# Side-chain edits at the interface between a minibinder and a LytTR family regulator

The target is a LytTR family transcriptional regulator from Bacteroidales, and the sequence used here may represent a single domain. The binding site spans strand, loop and helical elements.

Target sequence: MNRNALKSPADVPVCRHTCDGIYIRHKDYFRKYLYSDLLWVKASGCYCDLYFRDKSRLTVAFPLAVVISRLPGDLFVRLHHSYVVSLYDIETFFGNTVRIAHQDFPIGPSYRAGFLARLNILSGGRPFFPDGSDDLATN

Starting minibinder, 78 residues: SEEEEEELREFAEALATLSSEELKGVFDDFKRVLREGELSGEQKLMVRVFLDFAAGLVESGDPEIAEEFEEFMKALEQ

The two are predicted to dock like this:
Amino acid sequence: MNRNALKSPADVPVCRHTCDGIYIRHKDYFRKYLYSDLLWVKASGCYCDLYFRDKSRLTVAFPLAVVISRLPGDLFVRLHHSYVVSLYDIETFFGNTVRIAHQDFPIGPSYRAGFLARLNILSGGRPFFPDGSDDLATN
Amino acid sequence: SEEEEEELREFAEALATLSSEELKGVFDDFKRVLREGELSGEQKLMVRVFLDFAAGLVESGDPEIAEEFEEFMKALEQ
């Protein structure tokens, strides 16, 4: 038996086999979805809709909190009770709105500080929240 | 249906992998759903599965879940 062909994983972190994506069940098989292809997740009742770069959509029978628990926190950020977005696909931020792939997403008041803390913003002063930001959380 | 039973079973299994903090997020998700309108038959089943799981944690003495569970049950009464 050749032990050199079966390198011990003791020198490599265990459970890194799917670090670039998540496997989701399709009836009798699991399909891999890359994090780099996932743009946002929208709560849809007790389910979630996952939206991908190729404009496809996948509905999963899990609430948003379960889906978030399976996504890397360094790649995704929660903006709203109903939305989680790819941090690295945000190209524009203005007011209480984030734009990804020509779609606008609201920033909920309780999520705004945590979201802004993730951004490297070059400005001459501290960002400040507009008065009445709670009014802007309505769709 | 057989597909609905499988989805509920997978949901229940996923719950077992969650921390107390993550479970609080599930309570928040279902509170949001209640605020949005009447639960569908399918949504009621998911809520039931979740509440059965959470009740087990309350019985095991998890104080953080007990507080969230009580708040959620009050929301259902409205």

On the target, the site comprises R25, Y47 and R78 in strands; G45, C46, A61, F62, P63 and H81 in loops; and L64, A65, V66, S69 and R70 in helices. All structures and binding effects described here are inferred by computation, not observed experimentally. Each mutant is made from, and compared with, the best design so far, called the incumbent. Edits always refer to binder residues.

## Helix 1, the adjoining loop and helix 2

The first mutant is F11→E + L18→I + D29→S. Binder F11 rests against target F62 and P63, and L18 grazes target V66 and S69. Binder D29 contacts target P63, hydrogen-bonds to the backbone of L64 and A65, and forms a salt bridge with R78. With these edits installed, the design is predicted to be a far inferior binder. It cannot be placed reliably on the target. Loss of the aromatic ring or of the aspartate's polar network could be responsible, but the edits are not separated.

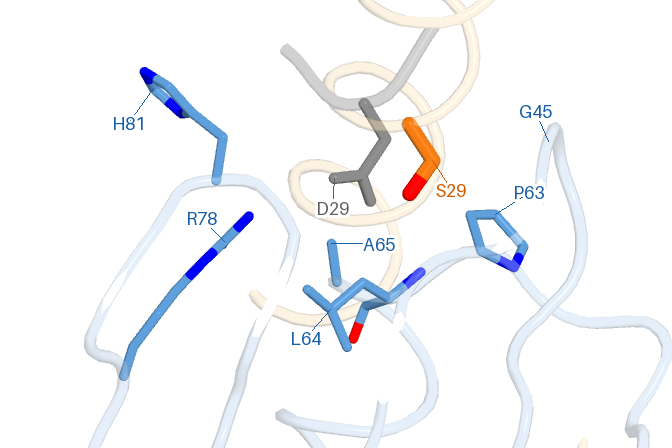
D29→S overlaid on the incumbent's pose, with the old side chain in gray, the new in orange, and target residues including P63, L64, A65 and R78 in blue. Throughout, dashed lines are the polar contacts of just the one model drawn; only those that persist from model to model count as bonds in the text.

L18→V alone shortens the loop residue that lightly touches target V66 and S69. The computed verdict is strongly destabilizing for binding. Valine keeps only a faint contact with target S69, a change too small to explain the result. Leucine may instead help to organize the binder between its first two helices.

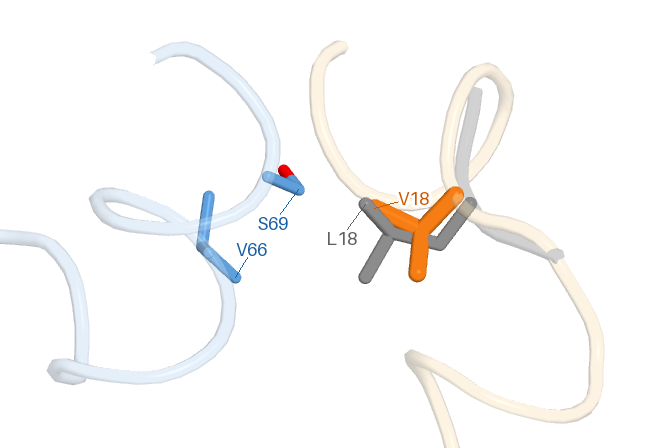
L18→V beside target V66 and S69.

E10→N replaces a helix 1 glutamate that lies against target R25 and forms a salt bridge with it. Relative to the incumbent, the predicted binding outcome is a wash, and the edit is not retained. Asparagine only brushes target R25 and F62, which suggests that the glutamate's salt bridge contributes little net benefit.

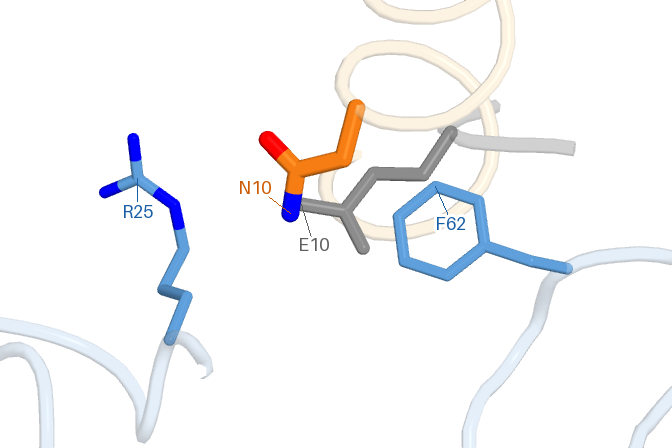
E10→N with target R25 and F62.

E6→M alters a residue one turn earlier, in marginal contact with target R25. On this prediction, binding would be essentially no different. Methionine settles against the arginine, but the added contact is apparently worth little, and the incumbent stands.

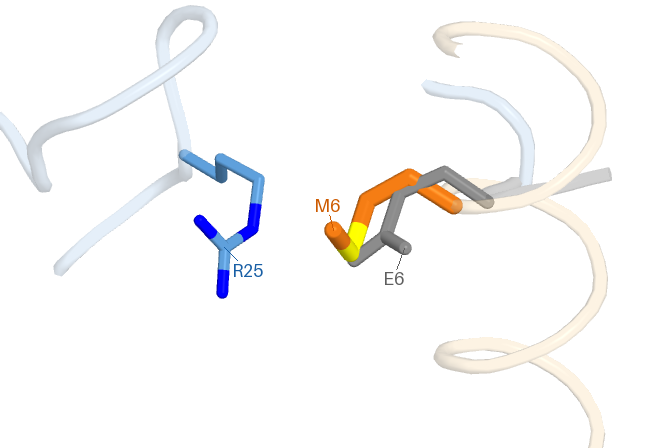
E6→M next to target R25.

In E10→D + A14→P + E42→R, the original residues respectively pair with target R25, contact F62, and hydrogen-bond to Y47 while lying against it. This mutant is expected to be a much poorer binder. D10 keeps the salt bridge, R42 keeps both interactions with target Y47, and P14 touches target F62 and V66. These contacts do not account for the loss. A plausible cause is distortion of helix 1 by proline, which lacks the amide hydrogen used in helical bonding.

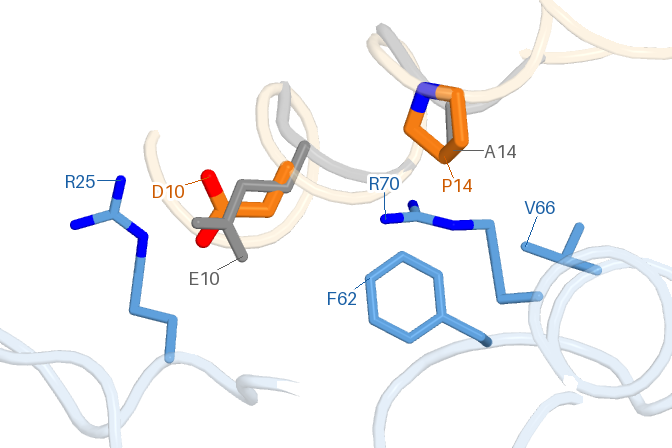
A14→P and E10→D with target R25, F62, V66 and R70.

E3→Y + E10→K + L18→Q changes the salt-bridge partner of target R25 and two lightly engaged loop residues, E3 near target K27 and L18 near target V66 and S69. The modelled verdict is severely destabilizing for binding, and no dependable arrangement of the complex emerges. Lysine may repel the arginine, and replacing L18 is already costly in the valine mutant, but neither effect is isolated here.

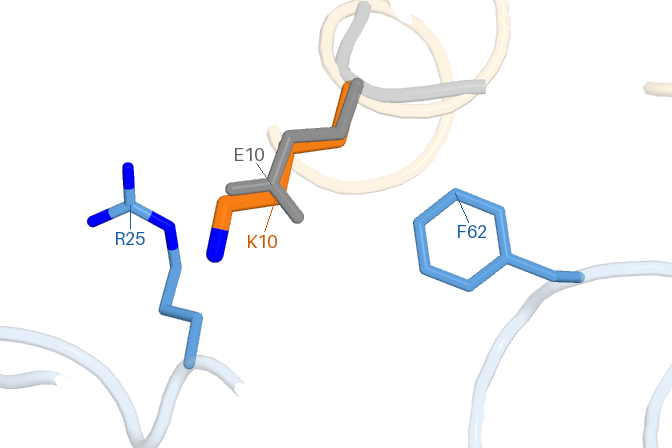
E10→K superimposed on the incumbent's pose, near target R25 and F62.

## Binder positions around target F62 and P63

F11→Y adds a hydroxyl to the ring that sits against target F62 and P63. Against the incumbent, the predicted outcome is a large loss of binding. Tyrosine keeps both contacts, while binder E3 gains a salt bridge to target K27 and binder R32 a hydrogen bond to target H81. However, binder D29 loses its contact with target P63 and its hydrogen bond to the L64 backbone. Accommodating the hydroxyl may shift the binder at the expense of the D29 network.

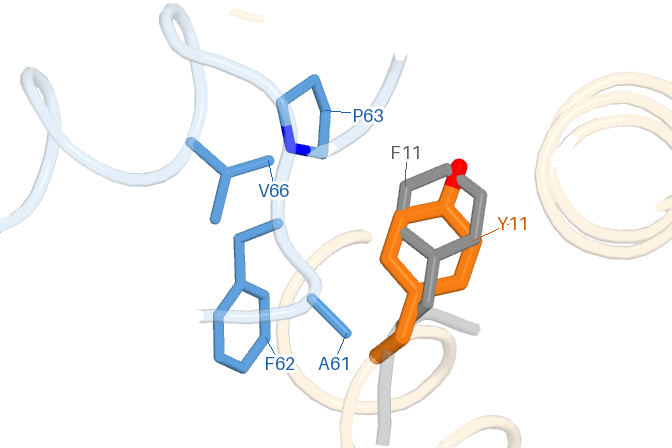
F11→Y among target A61, F62, P63 and V66.

F11→I exchanges the same ring, the partner of target F62 and P63, for a branched aliphatic group. The prediction is that binding would be far weaker. The mutant's position on the target is uncertain. Hydrophobicity alone seems insufficient, and the tyrosine and isoleucine results together suggest a need for a flat, unsubstituted ring.

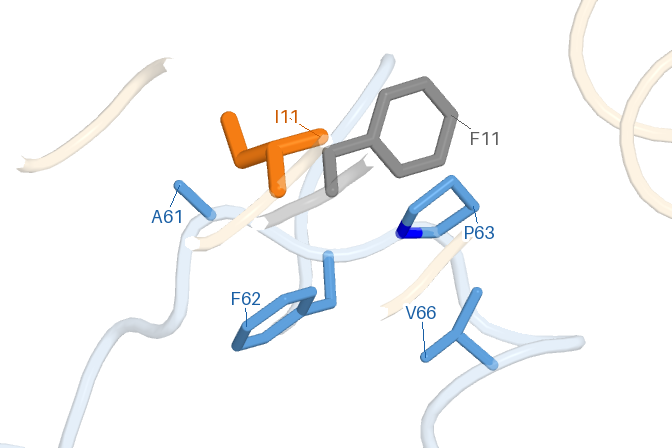
F11→I with target A61, F62, P63 and V66.

E10→P removes the glutamate paired with target R25. With proline installed, the design is predicted to be an inferior binder. P10 only skims target F62, and binder E7 loses contact with target A61. Because asparagine gives up the salt bridge without evident penalty, disturbance of the helix is the likelier cause.

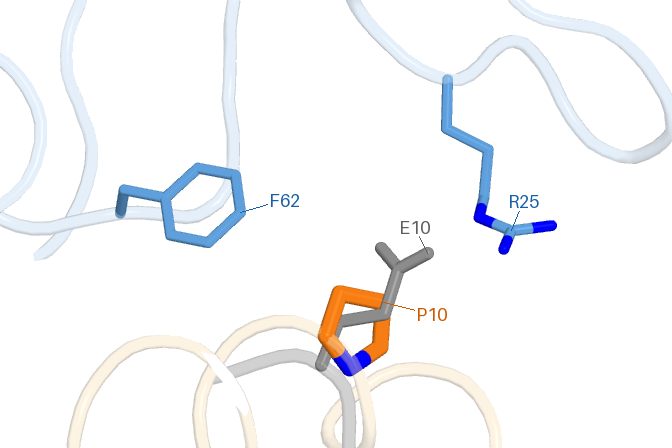
E10→P beside target R25 and F62.

L18→V + D29→P + V33→A combines the loop edit near target V66 and S69 with two in helix 2. There, D29 engages target P63, L64, A65 and R78, and V33 covers target G45 and C46. The computed verdict is heavily destabilizing for binding, with no trustworthy bound geometry. L18→V could suffice by itself, although proline also removes the carboxylate and may bend helix 2.

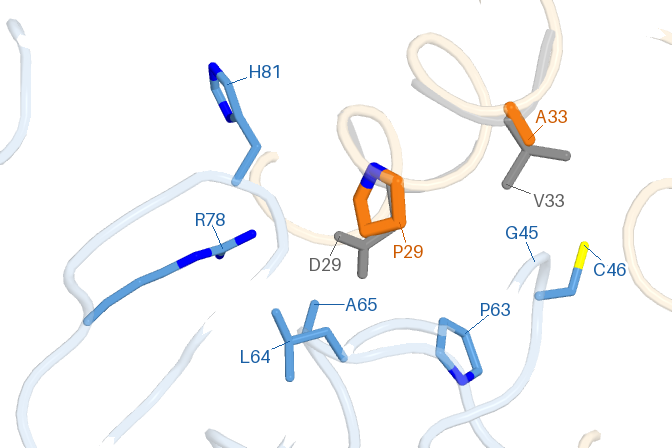
D29→P and V33→A overlaid on the incumbent's pose, with target residues including G45, C46, P63 and R78.

E7→K + F11→Y + L18→A alters the respective contacts with target A61, with F62 and P63, and, more faintly, with V66 and S69. The expected binding outcome is a large loss relative to the incumbent. New contacts cannot be assigned with confidence. The result agrees with the single edits at positions 11 and 18, and it leaves the effect of K7 unknown.

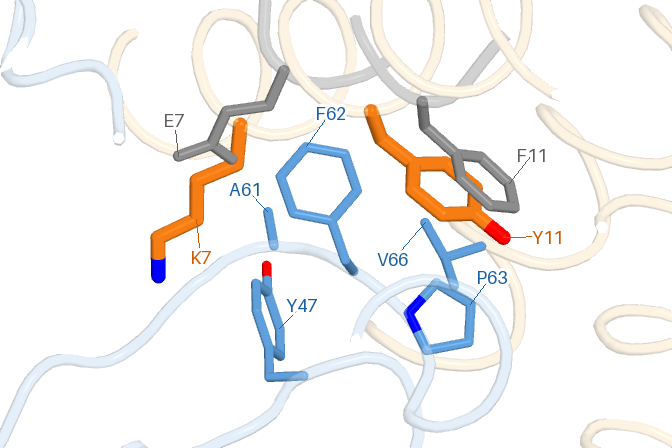
F11→Y and E7→K with target Y47, A61, F62, P63 and V66.

A14→Y puts a large ring in place of the methyl group that meets target F62. According to the model, it would make binding much weaker. No reliable docking arrangement is found, possibly because helix 1 approaches the target too closely here to admit tyrosine.

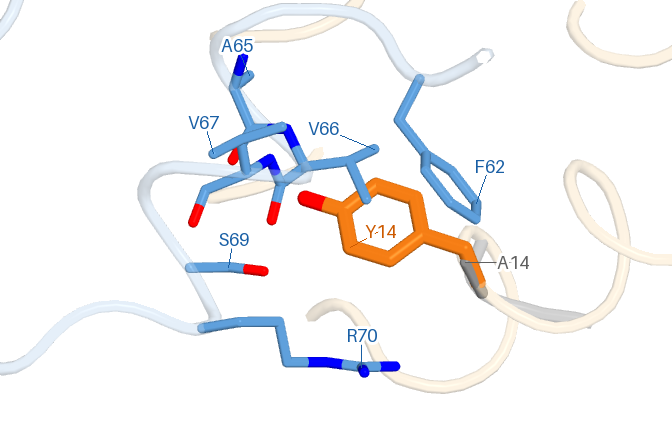
A14→Y superimposed on the incumbent's pose, with target residues including F62, V66, S69 and R70.

E6→Y + E7→L + A14→K edits helix 1 where it grazes target R25 and contacts A61 and F62. So modified, the design is predicted to be a greatly inferior binder, and its placement is unresolved. Crowding by lysine would fit a preference for a small residue at position 14, although the other edits may contribute.

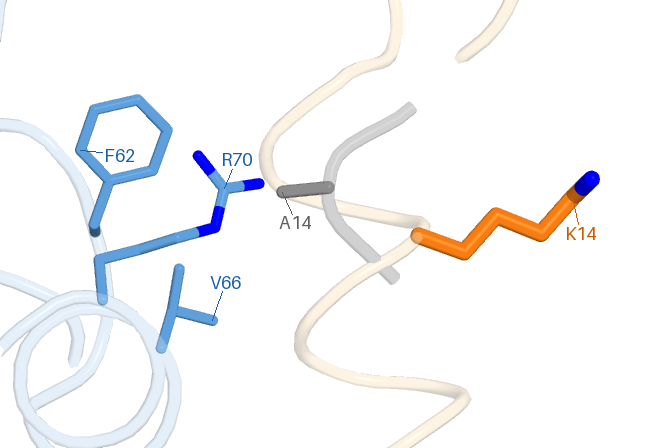
A14→K near target F62, V66 and R70.

E10→D, now made alone, shortens the acidic partner of target R25 by one methylene. The computed verdict is stabilizing for binding, and this mutant replaces the starting design as the incumbent. Aspartate retains both the packing and the salt bridge with target R25 and adds contact with F62. The shorter side chain probably fits more snugly between the two. Its success also suggests that the loss with E10→D + A14→P + E42→R arises from the accompanying edits.

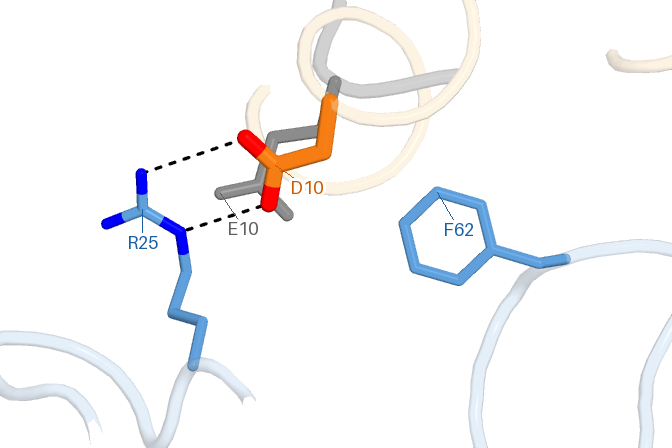
E10→D with target R25 and F62.

## The binder's N-terminal end and the target's C46 loop

E3→I + R32→H + Q43→E is made on the D10 background. In this incumbent, E3 lightly touches target K27, R32 hydrogen-bonds to the backbone of target G45, and Q43 lies against target C46. The predicted binding outcome is a gain, and all three edits are carried forward. I3 contacts target A61, H32 rests on target H81, and E43 adds a hydrogen bond to the target C46 backbone while keeping its packing. Binder M46 also gains contact with target A61, whereas binder E42 loses its hydrogen bond to target Y47. Added nonpolar contact and a carboxylate suited to a backbone amide are both plausible benefits, but no single edit can be credited.

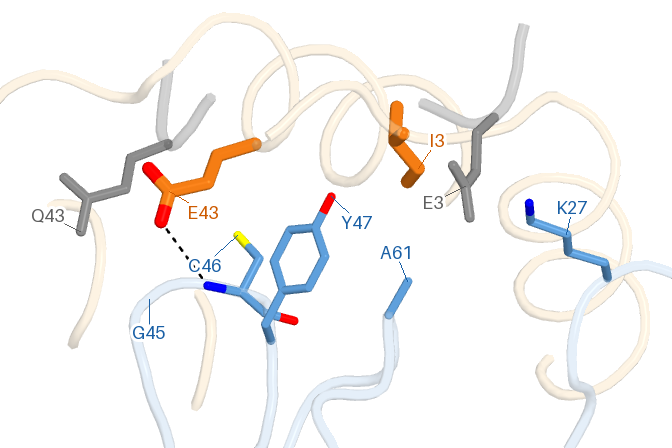
Q43→E and E3→I with target K27, G45, C46, Y47 and A61.

E6→W replaces a glutamate that, in the new incumbent, lies along target R25 and forms a salt bridge with it. On this prediction, binding would be about the same, so E6 stays. Tryptophan spreads over target R25, H26 and K27, and binder E4 gains a salt bridge to that lysine. Meanwhile, binder I3 and D10 lose their packing against target A61 and R25, respectively. The gains and losses appear to cancel.

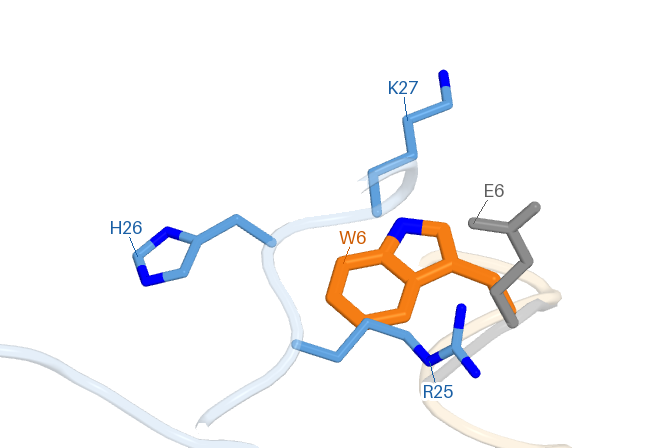
E6→W alongside target R25, H26 and K27.

M46→L changes the helix 3 residue that spans target C46, Y47, A61 and F62. With leucine installed, the design is expected to be an equivalent binder, and methionine is kept. Leucine reaches only target C46 and Y47, while binder H32 gains a hydrogen bond to target H81. Either methionine's longer reach matters little or the new bond compensates.

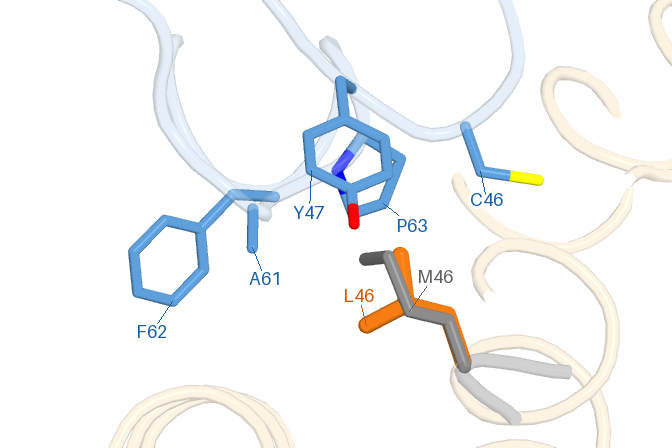
M46→L among target C46, Y47, A61, F62 and P63.

## Positions around the interface in helices 2 and 4

L23→V + D62→E + E64→W edits helix 2, a loop and helix 4, at positions with no persistent target contact. The modelled verdict is neutral for binding, and the edits are not adopted. The replacements likewise make no lasting contact, which probably explains the lack of effect.

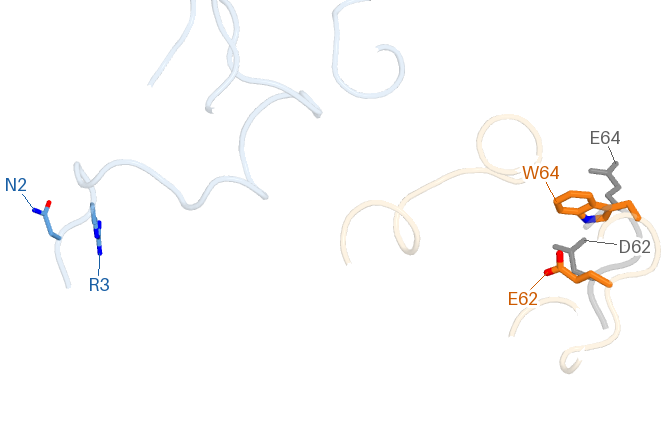
E64→W and D62→E with target N2 and R3.

## The interface as a whole

The best design overall carries E3→I + E10→D + R32→H + Q43→E. It is predicted to bind far better than the starting design, and its interface is modelled with confidence.

Final sequence: SEIEEEELRDFAEALATLSSEELKGVFDDFKHVLREGELSGEEKLMVRVFLDFAAGLVESGDPEIAEEFEEFMKALEQ

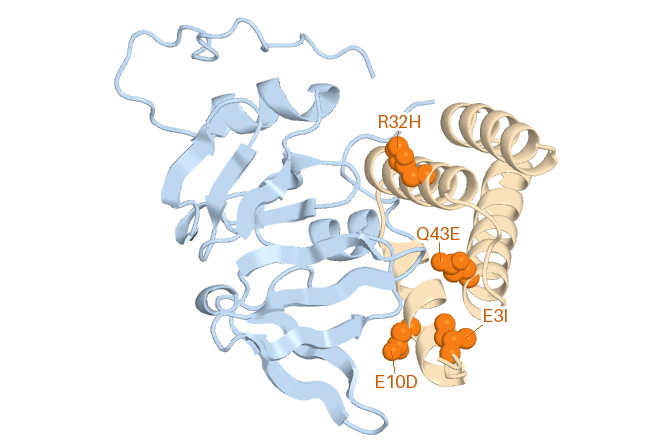
The final complex, with the target in pale blue, the binder in pale orange, and side chains that differ from the start as orange spheres.

The predictions favor a close nonpolar fit around target F62 and P63, with phenylalanine at binder position 11 and a small, helix-compatible alanine at 14. Beside them, binder D29 engages the backbone of target L64 and A65 and the charge of R78. It appears important, although it is never edited alone. Binder F30, V33, E42 and M46 cover the target segment from G45 to Y47, with leucine an acceptable substitute at 46. Leucine is favored at 18 despite its slight contact with the target.

Around this core, the predictions prefer aspartate at binder position 10, where it meets both target R25 and F62. They also favor, as a set, isoleucine at 3 against target A61, histidine at 32 against target H81, and glutamate at 43 bonded to the target C46 backbone. Position 6 tolerates large nonpolar residues without benefit. They argue against proline in the contacting helices, bulk at 14, replacement of L18, and even seemingly conservative substitutes for F11.